Target, a DUF4286 family protein from Hyphomicrobiales: MEKKAYKFVVLTNAVEGRDGEFNDWYSGTHVPDVLAVPGIVKAERFELANVQRSTLPLPYRYLAIYEIETDDLKSVSDEIGKRAGTDAMVLSSAMAQEKLAAIFKPL

Starting antibody Fv: VH: EVQLQQSGAELVKPGASVKLSCKASGYTFTENLTHWVKQRPGRGLEWIGRIETYNGYTKYNEKFKSKATLTVDKPSSTAYMQLSSLTSEDSAVYYCARPWTIELSGFEYWGQGTTLTVSS VL: QAVVTQESALTTSPGETVTLTCRSSTGAVTESNGANWVQEKPDHLFTGLIGGKLERFPGVPARFSGSLIGNKAALTITGAQTEDEAIYFCALNYNYHRVFGGGTKLTVL

The predicted pose of the binder on its target:
């Protein structure tokens, strides 16, 4: 079976007033825990820039992009779900509950 | 039945190293975590660290980062903890503990403990 | 350096309901702290009771339950039995770091 490269895109906010705690956890703990999932090979984090093309309110301040290389995307997705909130992938109360996450396949 | 069988008691001299083992039986060893815990009389329980058995990914209590090294051997279903540069402060009972599956959290199953005595 | 505090000792009677608590020095205990509970019986016999999502582990008697109450984690034993006499530890998660409480000695008379 041939491995394909996907992008896993996660848009988040910190709980109001807790950005420092959120970013320390996300970069120091969460990203390494996600990279430990078989098939996740790269991670990058971004913050919403001060310059935008839109005048509408933008609902998310933080972006994480992961690269997934796999011949079984469902297995990778399921493993993330199994680990989230466990000892394998502890979550922070500084992360706001509203988030958007999606996986994009290559064209 | 799930069992975590730990290696026997150790009596060692200061400055030596020791490697403690924790063998899992009754379930698949892979796809889980093994925690290590130190117990001294009157000092309660201290978490040392944990290791994922599939990939060897470790996390340590900062206090133990230079003291303990966690490894796994998948073929034998055995987790190991090496303790280096031993002092009398390392004399304790050491436990391994893990949940039934990676989807659970915490310290569901415990080994029987290994007593380490560091003495001249 | 977080400190996790438990009652040092509690006494109850068979059939009574008793609640053990687990307090964090850093603030209210939330679901992110992954509060879990462990029972120690004589001869260093440790058994997990409650996992970090407040779930009772398989095979643990239904009289044991975990919850979050009044900024603390709590272990409730509904209808205590004489074999429940033991030391009970909680552990709280601070990021990936685990901190155990000092343990509560439960006596059942």
């Amino acid at each position: 079976m041939e491995k394909k490269a996907y992008k896993f895109v996660v848009l988040t906010n910190a709980v109001e007033g807790r950005d420092g705690e959120f970013n320390d956890w996300y970069s120091g703990t969460h990203v390494p825990d996600v990279l430990a999932v078989p098939g996740i090979v790269k991670a990058e984090r971004f913050e919403l820039a001060n310059v935008q093309r839109s005048t509408l309110p933008l609902p998310y301040r933080y972006l994480a992009i992961y690269e997934i290389e796999t011949d079984d995307l469902k297995s990778v997705s399921d493993e993330i779900g199994k680990r989230a909130g466990t000892d394998a992938m502890v979550l922070s109360s500084a992360m706001a509950q509203e988030k958007l996450a999606a996986i994009f396949k290559p064209l | 039945e799930v069992q975590l069988q730990q290696s026997g008691a150790e009596l060692v001299k200061p400055g030596a190293s020791v490697k403690l083992s924790c063998k899992a039986s009754g379930y698949t060893f892979t796809e889980n975590l093994t925690h290590w815990v130190k117990q001294r009389p009157g000092r309660g329980l201290e978490w040392i660290g944990r290791i994922e058995t599939y990939n060897g990914y470790t996390k340590y209590n900062e206090k133990f980062k230079s003291k303990a090294t966690l490894t796994v051997d998948k073929p034998s279903s055995t987790a190991y903890m090496q303790l280096s540069s031993l002092t009398s402060e390392d004399s304790a009972v050491y436990y391994c503990a893990r949940p039934w599956t990676i989807e659970l959290s915490g310290f569901e199953y415990w080994g029987q403990g290994t007593t380490l005595t560091v003495s001249s | 350096q977080a400190v996790v505090t438990q009652e040092s000792a509690l006494t109850t009677s068979p059939g009574e309901t008793v609640t053990l608590t687990c307090r964090s020095s850093t603030g209210a205990v939330t679901e992110s702290n992954g509060a879990n509970w462990v029972q120690e019986k004589p001869d260093h016999l440790f058994t997990g009771l409650i996992g970090g999502k407040l779930e009772r582990f398989p095979g643990v008697p239904a009289r044991f339950s975990g919850s979050l109450i009044g900024n603390k984690a709590a272990l409730t034993i509904t209808g205590a039995q004489t074999e429940d006499e033991a030391i009970y530890f909680c552990a709280l998660n601070y990021n990936y770091h685990r901190v155990f409480g000092g343990g509560t000695k439960l006596t059942v008379l």

The site comprised helical target residues (Trp25, Thr29, Pro32, Asp33, Ala36, Lys82 and Arg83), together with Pro38 and the loop running from Ala84 to Ser93. In the starting design, heavy CDR-H2 lay against target Pro32 to Pro38, while heavy His35, Arg50, Ser105 and Gly106 and light Arg98 converged on target Asp87. Residues are numbered sequentially along each chain.

All structures and binding outcomes described here were computational predictions, not measurements. Each design was made from, and compared with, the best design up to that point, termed the baseline.

## Design 1

Heavy S105H/light N95Y was predicted to impair binding severely. Heavy Ser105 in CDR-H3 had hydrogen-bonded to the backbone of target Asp87, and light Asn95 in CDR-L3 to target Thr29. Both replacements were bulky rings that may have crowded these polar contacts, but the variant could not be docked reliably, and the two effects were not separable.

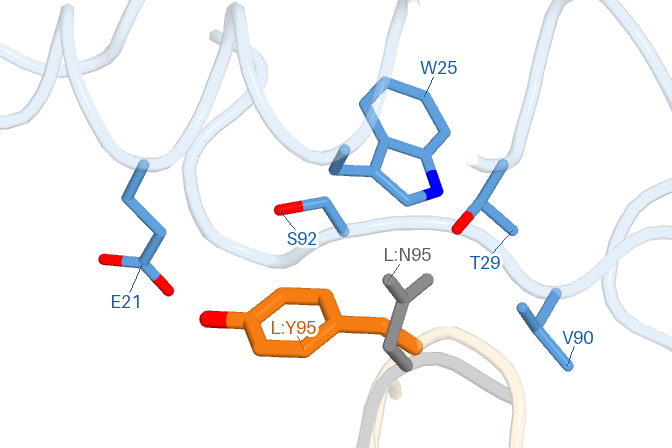
Light N95Y overlaid on the earlier pose near target Trp25, Thr29 and Ser92, with the old side chain gray, the new one orange and target residues blue. These views use one predicted model apiece and draw its polar contacts as dashes; only those that persist from model to model count as bonds in the text.

## Design 2

Heavy Y54L ranked far worse than the baseline. The CDR-H2 tyrosine had rested against target Pro38, and with leucine the placement of the antibody became uncertain. A shorter, branched side chain may have lacked the reach to cover the proline.

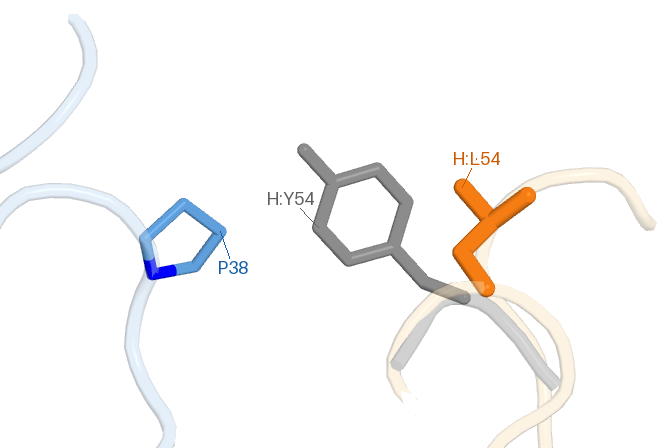
Heavy Y54L overlaid on the earlier pose beside target Pro38.

## Design 3

With heavy Y57L, computed binding went down sharply. This CDR-H2 tyrosine had lain across target Pro32, Asp33 and Ala36 and hydrogen-bonded to Asp33. No dependable complex was obtained with leucine, which offered neither a flat ring for the helix surface nor a hydroxyl for the carboxylate.

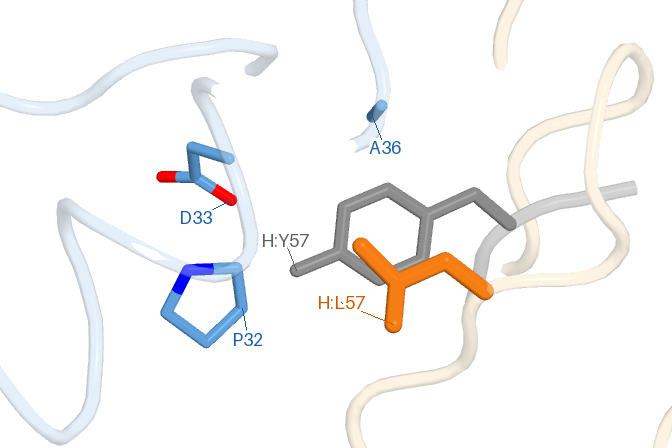
Heavy Y57L with target Pro32, Asp33 and Ala36.

## Design 4

Heavy Y57V/light Y96F was disfavored by the calculation. Valine again removed the ring and hydroxyl that had engaged the target helix, whereas light Tyr96 in CDR-L3 had only grazed target Thr29 and Val90. The binding mode was unresolved. Loss of heavy Tyr57 was the likelier cause, given design 3, although neither mutation was tested alone.

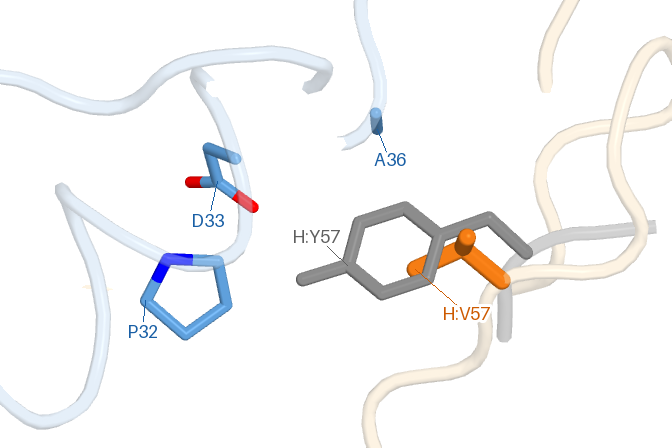
Heavy Y57V with target Pro32, Asp33 and Ala36.

## Design 5

Heavy Y54R was predicted to improve binding and became the baseline. Arginine preserved the packing against target Pro38, consistent with a preference for a long side chain here. It also brought a positive charge close to target Arg83, which would normally be unfavorable, so the contacts did not explain the gain over tyrosine.

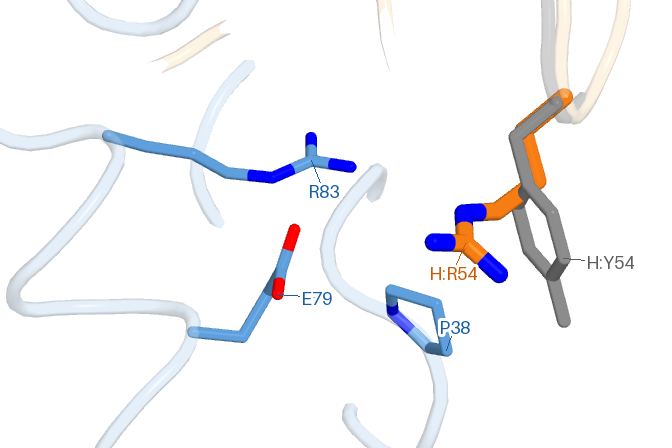
Heavy Y54R with target Pro38, Glu79 and Arg83.

## Design 6

Light S32N/Y96S scored above the baseline, and both mutations were carried forward. In CDR-L1, light Ser32 had contacted target Ser93, whereas asparagine lay against Leu91 and Ser92. At light position 96, tyrosine's packing on target Thr29 gave way to glancing contacts with Thr29, Asp33 and Val90.

Light Asn93 also gained a hydrogen bond to target Asp87, while light Arg98 stopped packing against that residue. The light-chain loops may have settled more favorably around the target loop, but neither mutation could be credited individually.

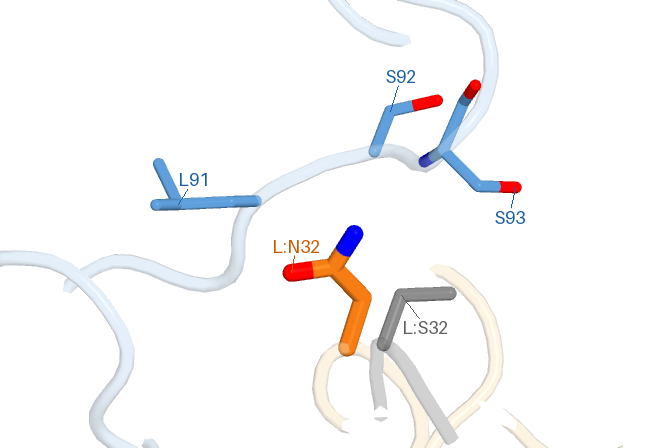
Light S32N with target Leu91, Ser92 and Ser93.

## Design 7

Heavy I102Q ranked worse. The CDR-H3 isoleucine had packed against target Arg83 and Ala88, but glutamine made no persistent contact. Heavy Glu103 lost target Lys82, heavy Ser105 lost its bond to Asp87, and light Asn32 lost Ser92, although heavy Leu104 formed a backbone hydrogen bond with Asp87. The nonpolar side chain appeared to have held CDR-H3 in position.

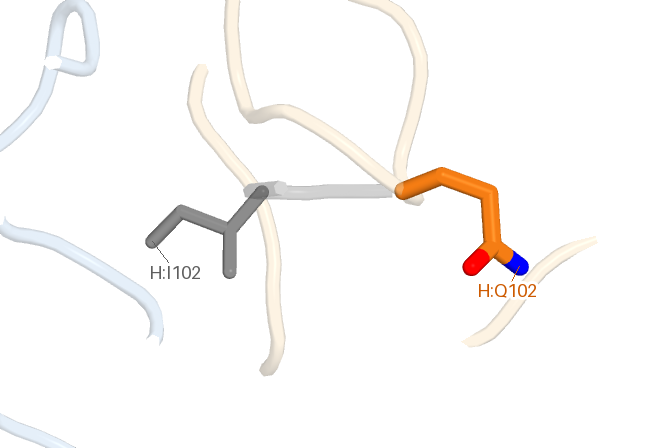
Heavy I102Q, with the old binder overlaid on the new pose and no target residue near enough to be drawn.

## Design 8

The calculation strongly disfavored heavy N55G/S105N. Heavy Asn55 and Ser105 had hydrogen-bonded to the target backbone at Ala36 and Asp87, respectively. Glycine removed one side chain and probably loosened CDR-H2, while asparagine enlarged the other. No reliable pose emerged to show which mattered more.

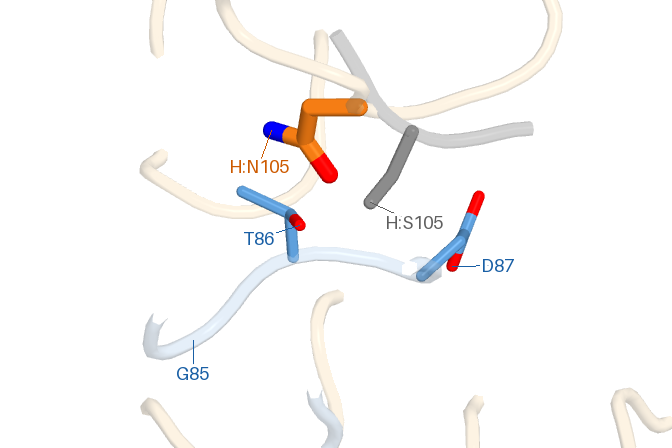
Heavy S105N with target Gly85, Thr86 and Asp87.

## Design 9

Computed binding fell with heavy T101I. Neither threonine nor isoleucine at this CDR-H3 position touched the target consistently, so the effect was presumably indirect. Heavy Glu103 gained a salt bridge with target Lys82 and heavy Ser105 packed against Asp87, but light Asn93 lost its hydrogen bond to Asp87. That loss may have outweighed the additions.

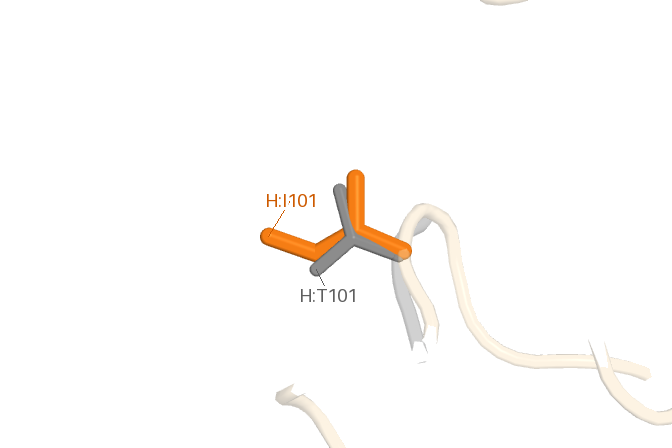
Heavy T101I, with no target residue close enough to be shown.

## Design 10

Light N32L/N95S scored far below the baseline. Light Asn32 had contacted target Leu91 and Ser92, whereas leucine met Ser93 instead. Light Asn95, which in this baseline packed against target Trp25, became a serine that only brushed Trp25, Thr29, Val90 and Ser92. Poorer packing at either position could have contributed.

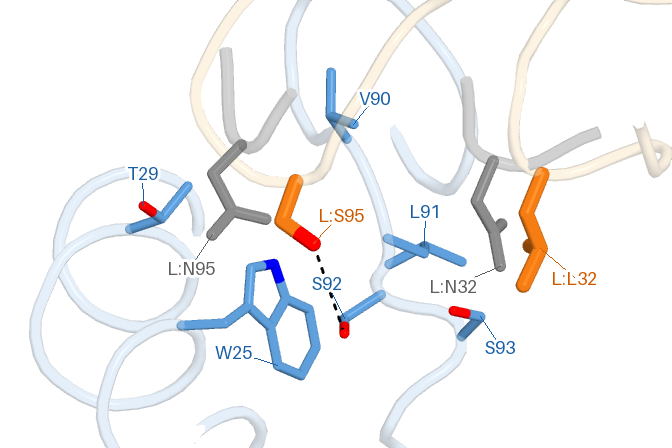
Light N32L/N95S with target Trp25, Thr29 and Val90 to Ser93.

## Design 11

Heavy L33Y/E103P was predicted to impair binding greatly. Heavy Leu33 in CDR-H1 had sat against target Asp87 and Ala88, and heavy Glu103 against Lys82. Tyrosine may have been too large for the center of the interface, and proline both removed a complementary charge and restricted the CDR-H3 backbone. The complex was too uncertain to distinguish these explanations.

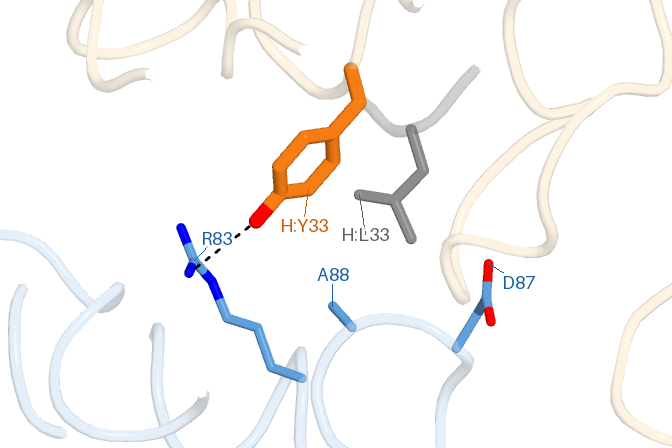
Heavy L33Y with target Arg83, Asp87 and Ala88.

## Design 12

Heavy E103G/light N32D ranked much worse. Glycine reduced the packing of heavy Glu103 on target Lys82 to marginal contact with Lys82 and Thr86. Light Asp32 exchanged target Leu91 for Ser93, hydrogen-bonding to both its side chain and backbone, and stayed against Ser92. Meanwhile, light Asn93 lost its bond to target Asp87 and light Asn95 left Trp25. The new peripheral bonds apparently did not compensate for these losses.

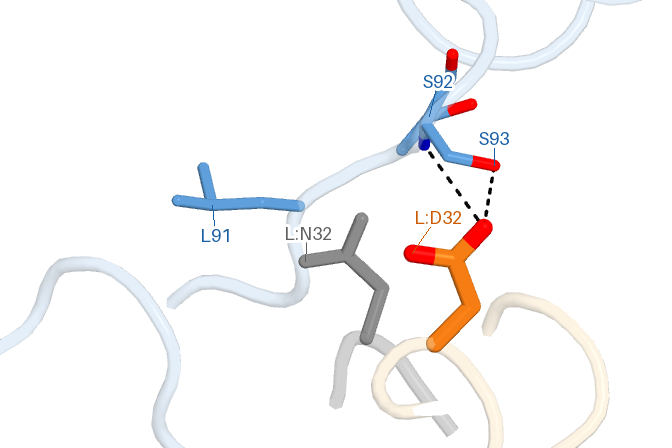
Light N32D with target Leu91, Ser92 and Ser93.

## Design 13

Light N95Y, introduced alone, lowered computed binding. Tyrosine retained the asparagine's contact with target Trp25, added packing against Thr29 and Ser92, and hydrogen-bonded to Glu21 and Ser92. The richer contacts did not account for the outcome; accommodating the ring may have carried a cost that they did not reveal.

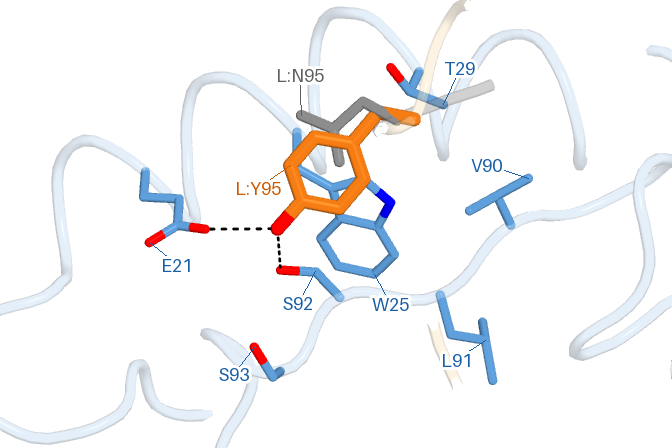
Light N95Y with target Glu21, Trp25, Thr29 and Ser92.

## Design 14

Heavy S105H/light N95Y, repeated on the current baseline, scored far below it. The mutations replaced the serine bonded to the target Asp87 backbone and the asparagine packed on Trp25, and the antibody could no longer be placed with confidence. Because light N95Y alone had kept a defined pose at a smaller penalty, the additional damage pointed to heavy S105H. Histidine probably did not fit beside the target loop.

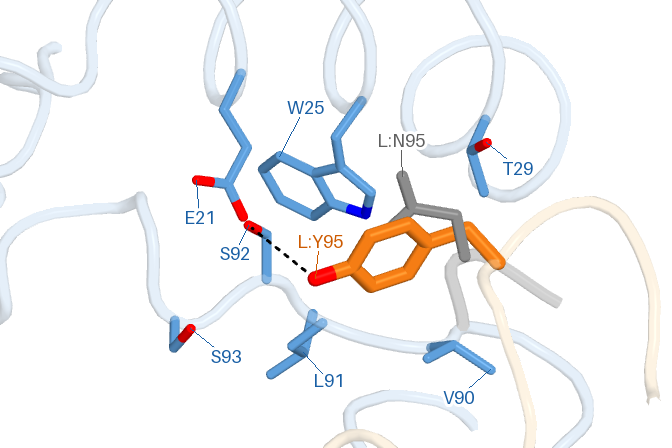
Light N95Y near target Glu21, Trp25, Thr29 and Ser92.

## Design 15

Light S96T was disfavored by the calculation. Serine had made faint contacts with target Thr29, Asp33 and Val90, of which threonine kept only Thr29. Such weak contacts explained little, although branching close to the backbone may have altered the shape of CDR-L3.

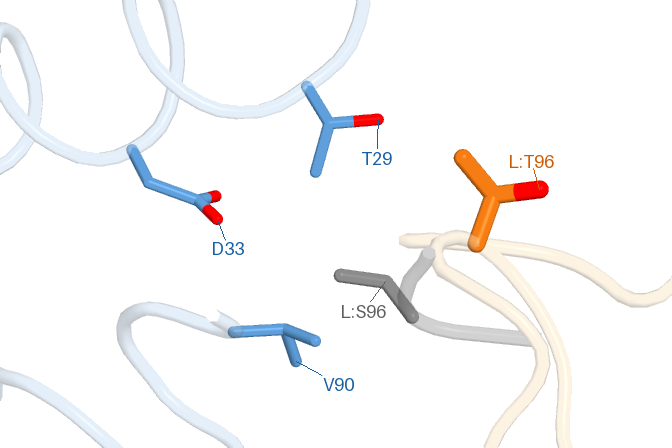
Light S96T with target Thr29, Asp33 and Val90.

## Design 16

With heavy N55T/light G34L, computed binding went up, and the pair was adopted as the baseline. Light Gly34 in CDR-L1 had made no stable contact, whereas leucine reached target Thr86 and Asp87. Heavy Thr55 gave up the asparagine's hydrogen bond to the target Ala36 backbone and only skimmed Ala36 and Pro38, and light Asn95 lost its packing on Trp25. Filling space beside the target loop was a plausible source of the gain, but the mutations were not separated.

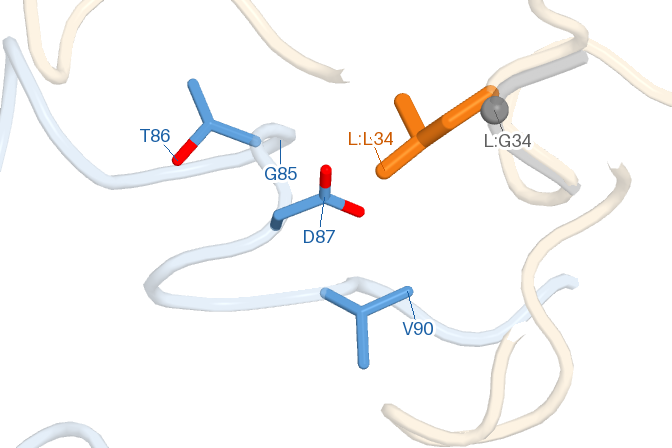
Light G34L with target Gly85, Thr86, Asp87 and Val90.

## Design 17

Heavy L33W/Y57R ranked far worse than the baseline. Heavy Trp33 kept the leucine's contact with target Ala88 but lost Asp87. Heavy Arg57 touched target Ala36 and hydrogen-bonded to the Pro32 backbone, yet lost the tyrosine's packing on Pro32 and all contact with Asp33, despite its opposite charge. Light Asn95 regained target Trp25. Both mutations disturbed established contacts, so either could have been responsible.

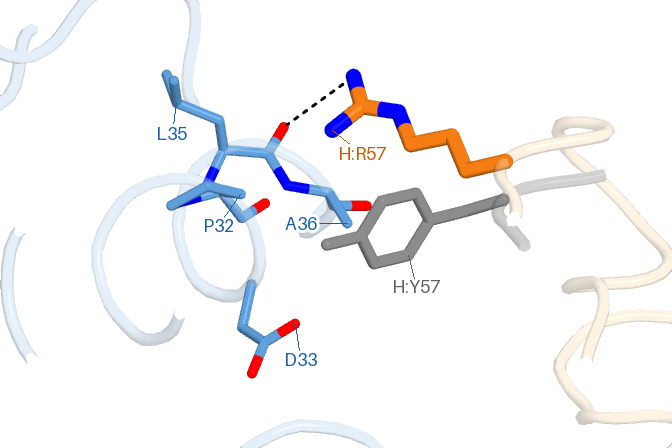
Heavy Y57R with target Pro32, Asp33, Leu35 and Ala36.

## Final design and site preferences

Design 16 was the best overall, carrying heavy Y54R/N55T and light S32N/G34L/Y96S. It ranked far better than the starting antibody and had a confidently predicted interface.

Final sequence: VH: EVQLQQSGAELVKPGASVKLSCKASGYTFTENLTHWVKQRPGRGLEWIGRIETRTGYTKYNEKFKSKATLTVDKPSSTAYMQLSSLTSEDSAVYYCARPWTIELSGFEYWGQGTTLTVSS VL: QAVVTQESALTTSPGETVTLTCRSSTGAVTENNLANWVQEKPDHLFTGLIGGKLERFPGVPARFSGSLIGNKAALTITGAQTEDEAIYFCALNYNSHRVFGGGTKLTVL

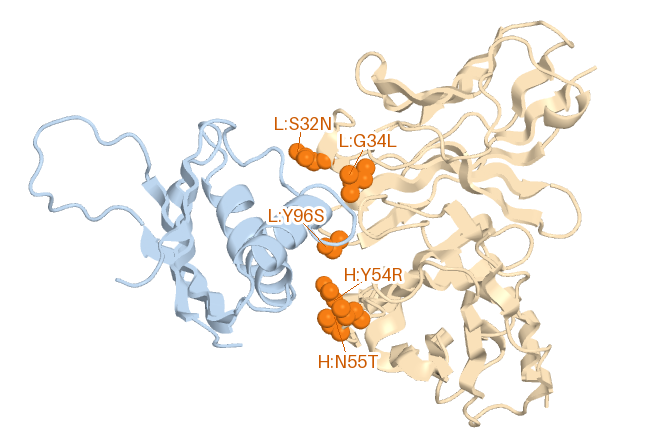
The final complex, with the target pale blue, the binder pale orange and side chains that differ from the start as orange spheres.

The predictions favored a binder that enclosed target Asp87. Hydrogen bonds came from heavy His35 and Gly106 and light Asn93, with heavy Arg50 and Ser105 engaging its backbone and light Arg98 supplying a salt bridge. Aliphatic side chains at heavy 33, heavy 102 and light 34 packed against Asp87 or the nearby Arg83, Thr86 and Ala88.

On the neighboring helix, the favored arrangement was a tyrosine at heavy 57 covering target Pro32, Asp33 and Ala36, with heavy Lys59 pairing with Asp33. Target Pro38 was best served by a long side chain at heavy 54, preferably arginine. Acidic residues at heavy 52 and 103 faced target Arg83 and Lys82, and the best light chain kept asparagine at 32 and 95 and serine at 96.

The calculations argued against leucine at heavy 54, replacement of heavy Tyr57, glutamine at heavy 102 and isoleucine at heavy 101. Larger residues at heavy 33 or 105 and removal of heavy Glu103 were also disfavored, though these were tested only in pairs. Additional contacts at the edge of the site did not guarantee better predicted binding, particularly when bonds to Asp87 were lost.